# Mutational analysis of a minibinder against a MobA-like NTP transferase domain-containing protein

The target was a MobA-like NTP transferase domain-containing protein from a Marinimicrobia bacterium.

Target sequence: MNNKTIPATVFILIGGKSERFGFPKWKAKINNQTVLDKIWNACDIFENRVIVGKAKPHSISYPFIHDELNINAPINGLYTSLKNSKTDWVFLLSCDLPLIAKSVFETLWESKTENINAIIPKANGITQVTCGFYHKRMVPILENEIQNENYSLIKLLENINLHQINFGDDDHFINMNTQNDYNKIITMVH

Starting binder sequence: MPLTPAEERFLRDEFGPYSPTSARFLRRVVAEGTAEERAATRAFLSQFGPPGAEMADRLVAREAQ

Here is the predicted structure of the unmutated complex.
Amino acid sequence: MNNKTIPATVFILIGGKSERFGFPKWKAKINNQTVLDKIWNACDIFENRVIVGKAKPHSISYPFIHDELNINAPINGLYTSLKNSKTDWVFLLSCDLPLIAKSVFETLWESKTENINAIIPKANGITQVTCGFYHKRMVPILENEIQNENYSLIKLLENINLHQINFGDDDHFINMNTQNDYNKIITMVH
Amino acid sequence: MPLTPAEERFLRDEFGPYSPTSARFLRRVVAEGTAEERAATRAFLSQFGPPGAEMADRLVAREAQ
């Protein structure tokens, strides 16, 4: 029997406008499963799983919380997640990564060391700020940045104790931002 | 080309408050979308059953091969 629970809460973000995609990305289907359902199932290794968005869609039965701020940026989802988490560590995850797998979560968590505030992968040449662990002690830092209208997570990460793991070129981190991206992904996986 | 009332209802029922963004996107794809973008949008809409497939057939014509 394997007992592989990460003592953290994953917050899955569905609230982005996705203007390049045109439709809610989380409703896209890959092998007859919505992106949201695929990601939800991949996250079953976390102690808690919660969906974050502007309003709960009637088609979602999963635990859901509303964004705390009127800000259209990932910092809103991160702040909401950290303020509402039952665990000290939060995993922030967007639906832009439809092929993400639990092996990524395990690798990041196993790399945890003392006195760090975040564990963030670099993959496919991108710092994946919406695919990483964040600690609750970042809340005062986030409040200060938000009050000063500094909404860039990448810039915020430059000023904290960050642990970054380089995955190189890795298909788990394929981004889905456009309909062309979606078409390539469904061709890859059948 | 404007959406029909049935198509607007489908977008509202399926995508809720996101539906104005989807309508705007569809109008752009119809007017100026690339062949790849049109094919991908068509595949996406077809996954929502006959209403989605019918909308795709009406709005996002298949490209000749």

All structures and binding effects described here were computed rather than measured, and experiments might show something different.

## 1. F48→L

Mutating binder F48→L, in helix 3, weakened predicted binding relative to the starting design, which served as the first reference. The phenylalanine had rested against target K27, whereas leucine found no lasting partner. The shorter side chain probably could not replace the broad face of the ring.

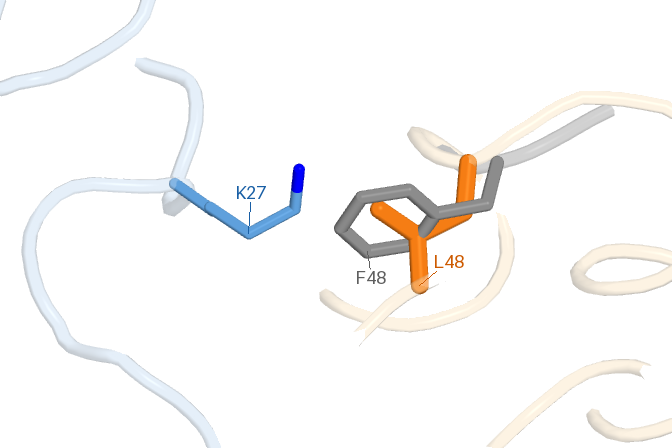
Binder F48→L beside target K27, with the old side chain in gray, the new one in orange and the target residue in blue. Dashes in these pictures mark polar contacts in a single prediction; the description keeps to bonds found in a majority of the models.

## 2. Q47→A

Computed binding went up with Q47→A in binder helix 3. Glutamine had hydrogen-bonded to the backbone of target loop residue K29, and alanine packed against that residue instead. A small, helix-favoring side chain may have been worth more than a hydrogen bond that required immobilizing a flexible one. This design became the reference.

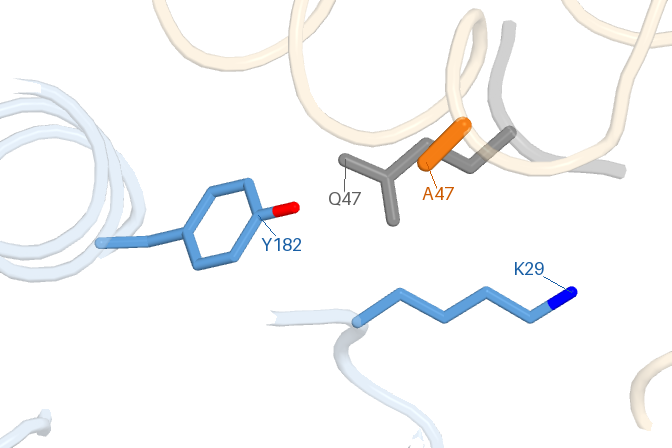
Binder Q47→A with target K29 and Y182.

## 3. T41→A

The helix 3 mutation T41→A was expected to reduce affinity greatly. Threonine had only grazed target F23 and Q179, yet the alanine variant could not be placed reliably on the target. Such slight contacts did not explain so large a loss.

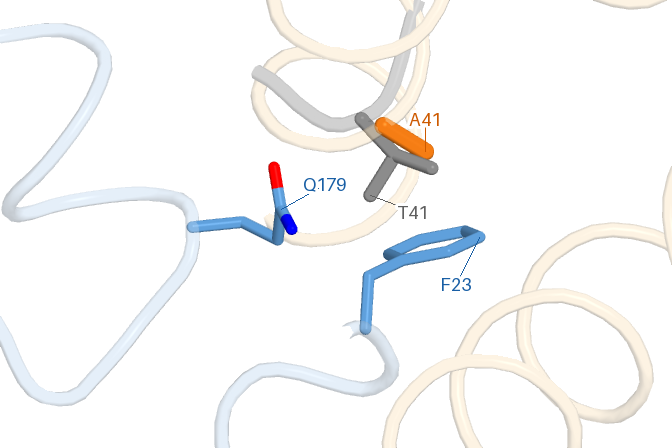
Binder T41→A near target F23 and Q179, with the variant superimposed on the reference pose.

## 4. S22→E

Predicted binding was much weaker with S22→E in binder helix 2. Serine had hydrogen-bonded to the backbone of target G22 and lain against target F23; with glutamate, the binding mode became uncertain. This close approach to the loop probably left little room for a longer, charged side chain.

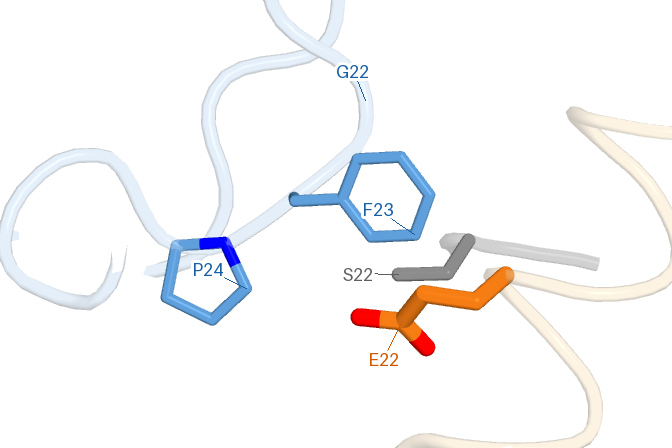
Binder S22→E with target G22, F23 and P24.

## 5. A40→H

Introducing A40→H into helix 3 sharply lowered computed binding. Alanine had touched Q179 and N183 on a target helix, while histidine retained only Q179. Elsewhere, binder F25 lost target F21, and binder F44 lost target A28. Binder A47 exchanged its packing against target K29 for a hydrogen bond between their backbones, and binder P17 and Y18 picked up target A55 and W26, respectively. These scattered changes suggested that the bulky ring had shifted the whole binder.

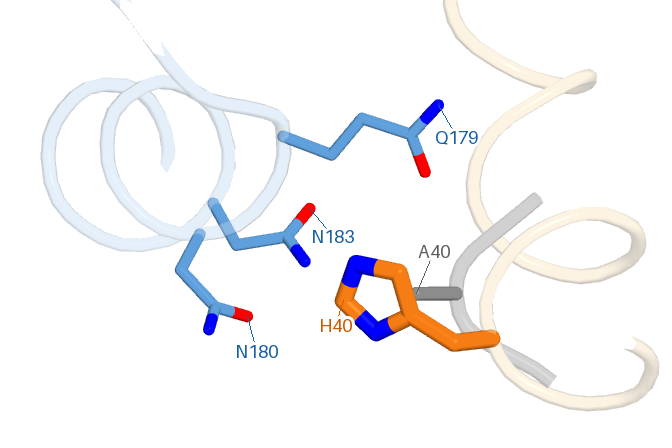
Binder A40→H near target Q179, N180 and N183, with the reference binder superimposed on the new pose.

## 6. F15→Y

In binder helix 1, F15→Y made predicted binding far weaker. Phenylalanine had nestled against target F23, P24 and K27, and no dependable complex emerged with tyrosine. The added hydroxyl may have been crowded or left without a hydrogen-bond partner in this largely nonpolar site.

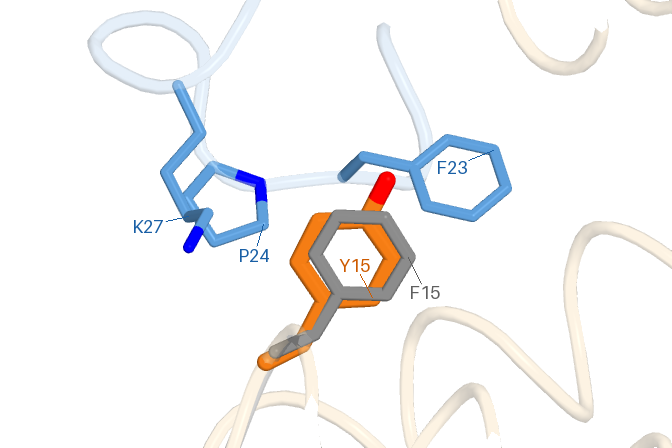
Binder F15→Y with target F23, P24 and K27.

## 7. F15→E

Computed binding fell steeply with F15→E. The ring that had contacted target F23, P24 and K27 was gone, and the binder's placement was unresolved. Although glutamate can pair with lysine, its charge was probably a poor match for the neighboring phenylalanine and proline.

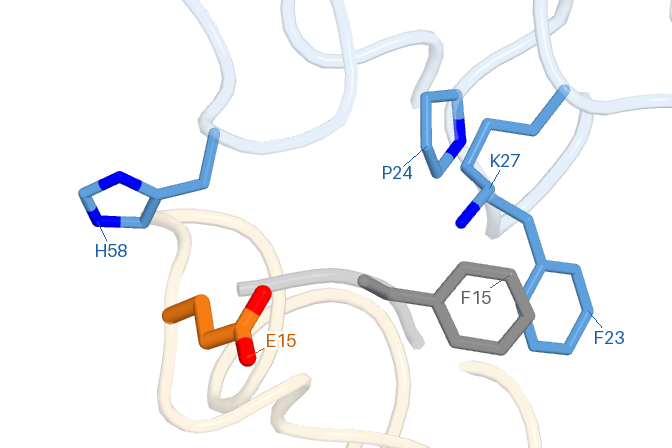
Binder F15→E near target F23, P24, K27 and H58, with the variant overlaid on the reference pose.

## 8. F15→T

A large reduction in affinity was predicted for F15→T, which yielded no trustworthy bound structure. Threonine was probably too short to span target F23, P24 and K27 as phenylalanine had. Together, the three replacements suggested that this site needed both bulk and a wholly nonpolar side chain.

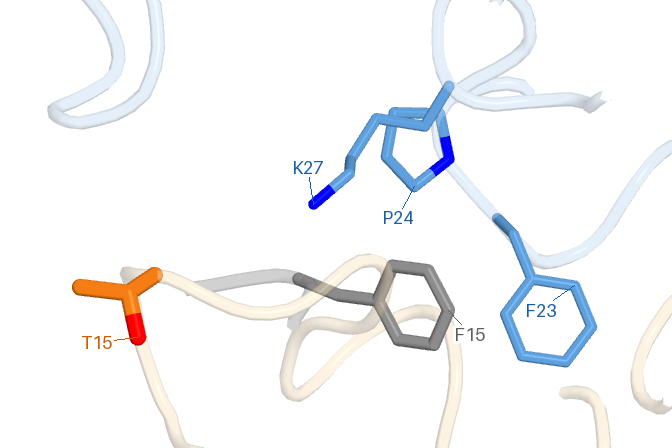
Binder F15→T near target F23, P24 and K27, with the variant overlaid on the reference pose.

## 9. F44→I

With F44→I in binder helix 3, predicted binding was much weaker. Phenylalanine had bridged target loop residues F21, F23 and A28 and target helix residues Q179 and Y182. The isoleucine variant had no well-defined position on the target, perhaps because a short, branched side chain could not fill this pocket.

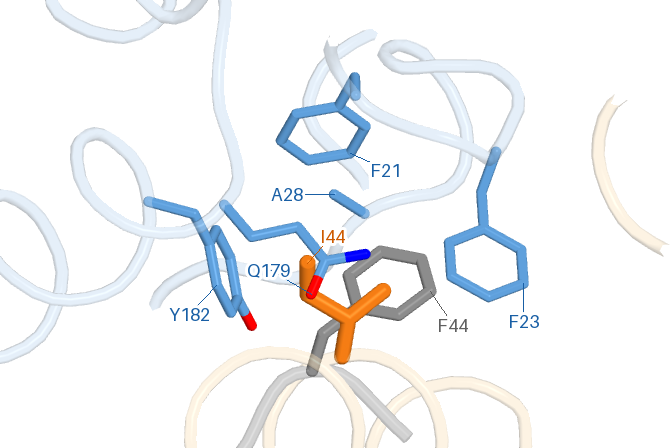
Binder F44→I among target F21, F23, A28, Q179 and Y182.

## 10. S19→L

The helix 2 mutation S19→L was expected to enhance affinity. Neither serine nor leucine made persistent contact with the target, so the contacts offered no explanation, although an effect on the binder's own helix was possible. This design, carrying Q47→A and S19→L, became the reference.

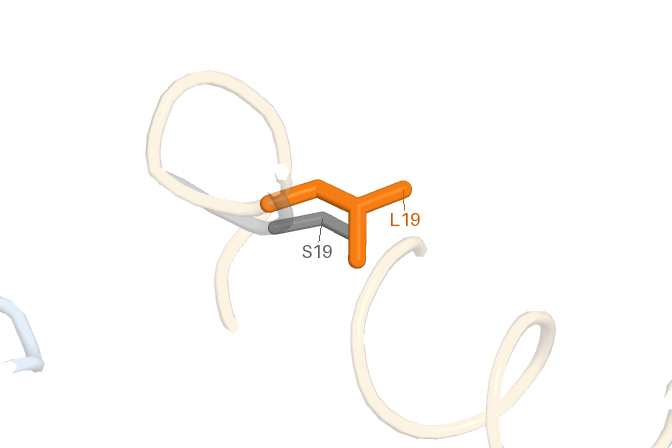
Binder S19→L, with no target residue near enough to be shown.

## 11. F44→H

Computed binding went down with F44→H. Histidine reached the same target residues as phenylalanine: F21, F23, A28, Q179 and Y182. A flat ring thus appeared to preserve the arrangement, but the smaller, more polar imidazole probably suited the mostly hydrophobic pocket less well.

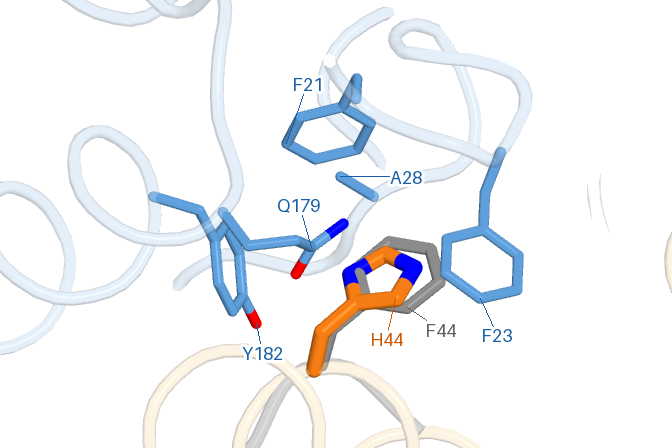
Binder F44→H among target F21, F23, A28, Q179 and Y182.

## 12. F44→L

The F44→L design showed a large drop in predicted binding. Where phenylalanine had seated itself between the target's loop and helix, leucine gave no reliable docking arrangement. As with isoleucine, hydrophobicity alone seemed insufficient without an aromatic ring to meet target F21, F23 and Y182.

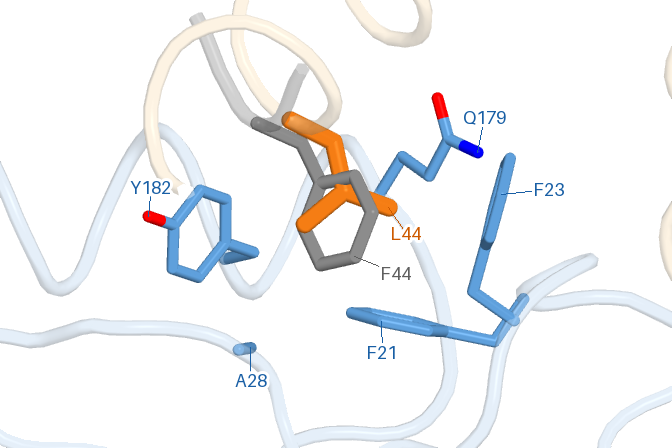
Binder F44→L among target F21, F23, A28, Q179 and Y182.

## 13. F44→Y

Predicted binding was weaker with F44→Y. Tyrosine kept all of the phenylalanine's partners and added a hydrogen bond to the backbone of target P24, while binder F48 moved from target K29, its partner in the reference, to K27. The new bond may not have repaid the cost of accommodating the hydroxyl. Both aromatic replacements nevertheless cost less than either aliphatic one.

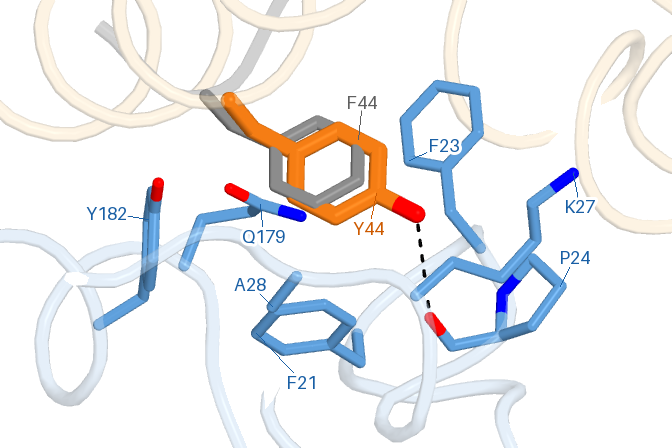
Binder F44→Y with target F21, F23, P24, K27, A28, Q179 and Y182.

## 14. A40→H with L19 present

Repeated on the reference containing L19, A40→H again lowered computed binding sharply. Alanine had fitted against target Q179 and N183, and this time the histidine variant could not be positioned with any certainty. The result was consistent with limited space between the binder and target helices.

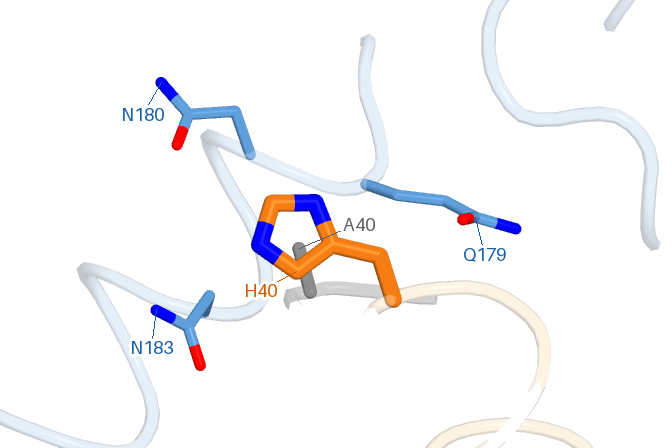
Binder A40→H with target Q179, N180 and N183.

## 15. F48→R

Mutating F48→R was expected to reduce affinity. In the reference, phenylalanine had leaned on target K29. Arginine instead hydrogen-bonded to the backbone of target K27, bringing its positive charge close to that lysine. Binder E14 lost its salt bridge to target K27, and binder A47 no longer packed against target K29. Repulsion and these lost contacts probably outweighed the new bond.

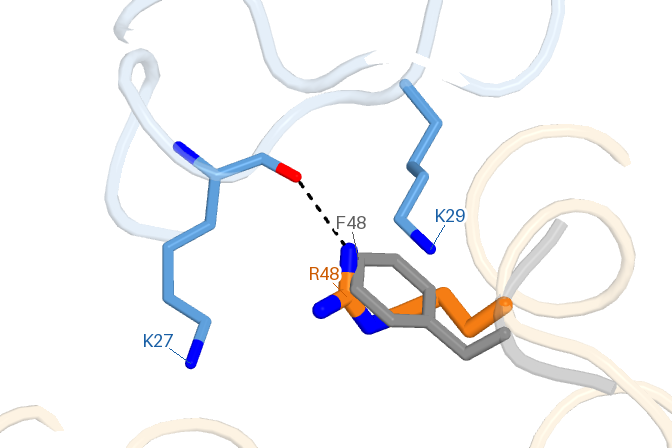
Binder F48→R with target K27 and K29.

## 16. A43→Y and F44→Y

Combining A43→Y and F44→Y in helix 3 made predicted binding far weaker. Binder A43 had only brushed target Y182, N183 and I186, whereas Y43 packed against Y182 and I186. Binder Y44 again hydrogen-bonded to the backbone of target P24, but now contacted target K27 and lost Q179. Binder T41 gained a backbone hydrogen bond to target Q179, and binder F48 switched from target K29 to K27.

The loss exceeded that from F44→Y alone, suggesting that bulk at position 43 was harmful alongside Y44 despite the new contacts. A43→Y was not examined by itself.

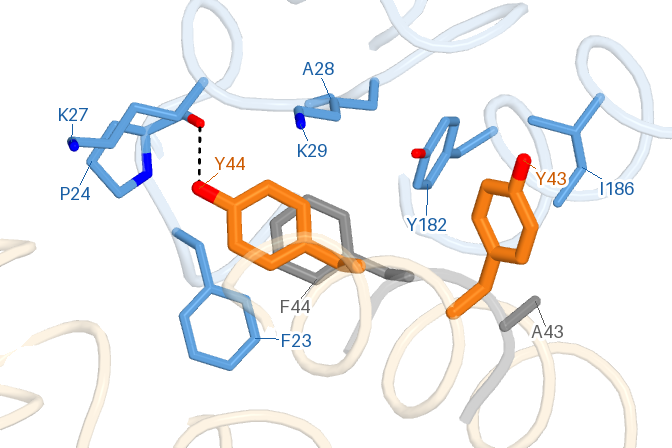
Binder A43→Y and F44→Y with target F23, P24, K27, A28, K29, Y182 and I186.

## 17. S22→Y

Computed binding dropped greatly with S22→Y. Serine's hydrogen bond to the backbone of target G22 and its contact with target F23 gave way to an ill-defined complex. Because glutamate and tyrosine fared alike despite their different chemistry, excess size or loss of the short-range hydrogen bond was the likely common cause.

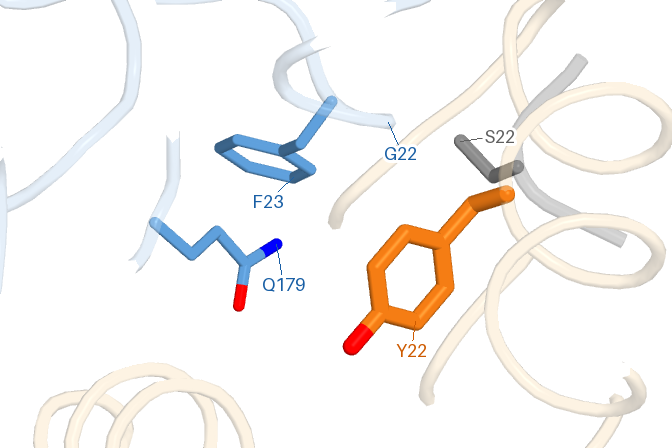
Binder S22→Y with target G22, F23 and Q179.

## 18. E36→A and A40→G

Predicted binding was stronger with E36→A and A40→G together in helix 3. Binder A36 kept the contact that glutamate had made with target N180. Binder G40 only skimmed target Q179, Y182 and N183, where alanine had packed against Q179 and N183. Binder T41 gained a backbone hydrogen bond to target Q179, and binder F25 and F48 gained target R20 and K27, respectively, although binder F44 lost target Q179.

Smaller side chains may have let helix 3 settle closer to the target, in keeping with the results for histidine at position 40. Neither mutation was tested alone, so the gain could be assigned only to the pair. Both were retained.

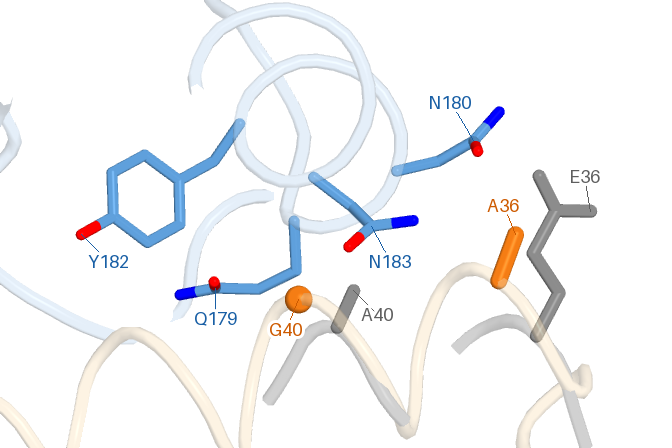
Binder E36→A and A40→G with target Q179, N180, Y182 and N183.

## Final design and target preferences

Design 18 was the best overall. It carried S19→L, E36→A, A40→G and Q47→A, and its predicted binding was far stronger than that of the starting design, with a confidently modelled interface.

Final binder sequence: MPLTPAEERFLRDEFGPYLPTSARFLRRVVAEGTAAERAGTRAFLSAFGPPGAEMADRLVAREAQ

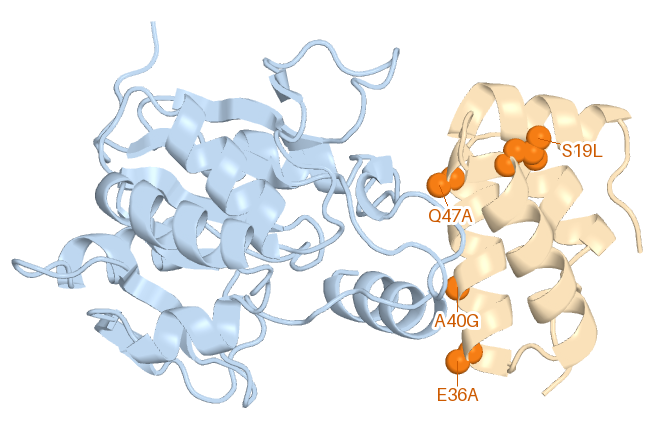
The final complex, with the target in pale blue, the binder in pale orange and side chains that differ from the start as orange spheres.

The predictions favored a hydrophobic cluster around target F23, formed by binder F15, F25, L26, F44 and L45. Phenylalanine outperformed every replacement tried at positions 15 and 44; at 44, more polar rings were costly and aliphatic side chains much more so. Binder position 22 favored a small serine bonded to the backbone of target G22. Near target K27, phenylalanine at binder position 48 was preferred to leucine or positively charged arginine. Binder E14 formed a salt bridge with that lysine and binder Y18 lay against target P24, but these positions, like 25, 26 and 45, were never varied.

Along helix 3, the predictions favored keeping T41 and surrounding F44 with small residues: alanine at 43 and 47, and alanine at 36 paired with glycine at 40. Leucine was favored at position 19 of helix 2 without steady target contact. The changes to avoid, according to the predictions, were added bulk at binder positions 22 and 40, paired tyrosines at 43 and 44, and replacement of the phenylalanines at 15, 44 and 48, even where the replacement offered a new hydrogen bond.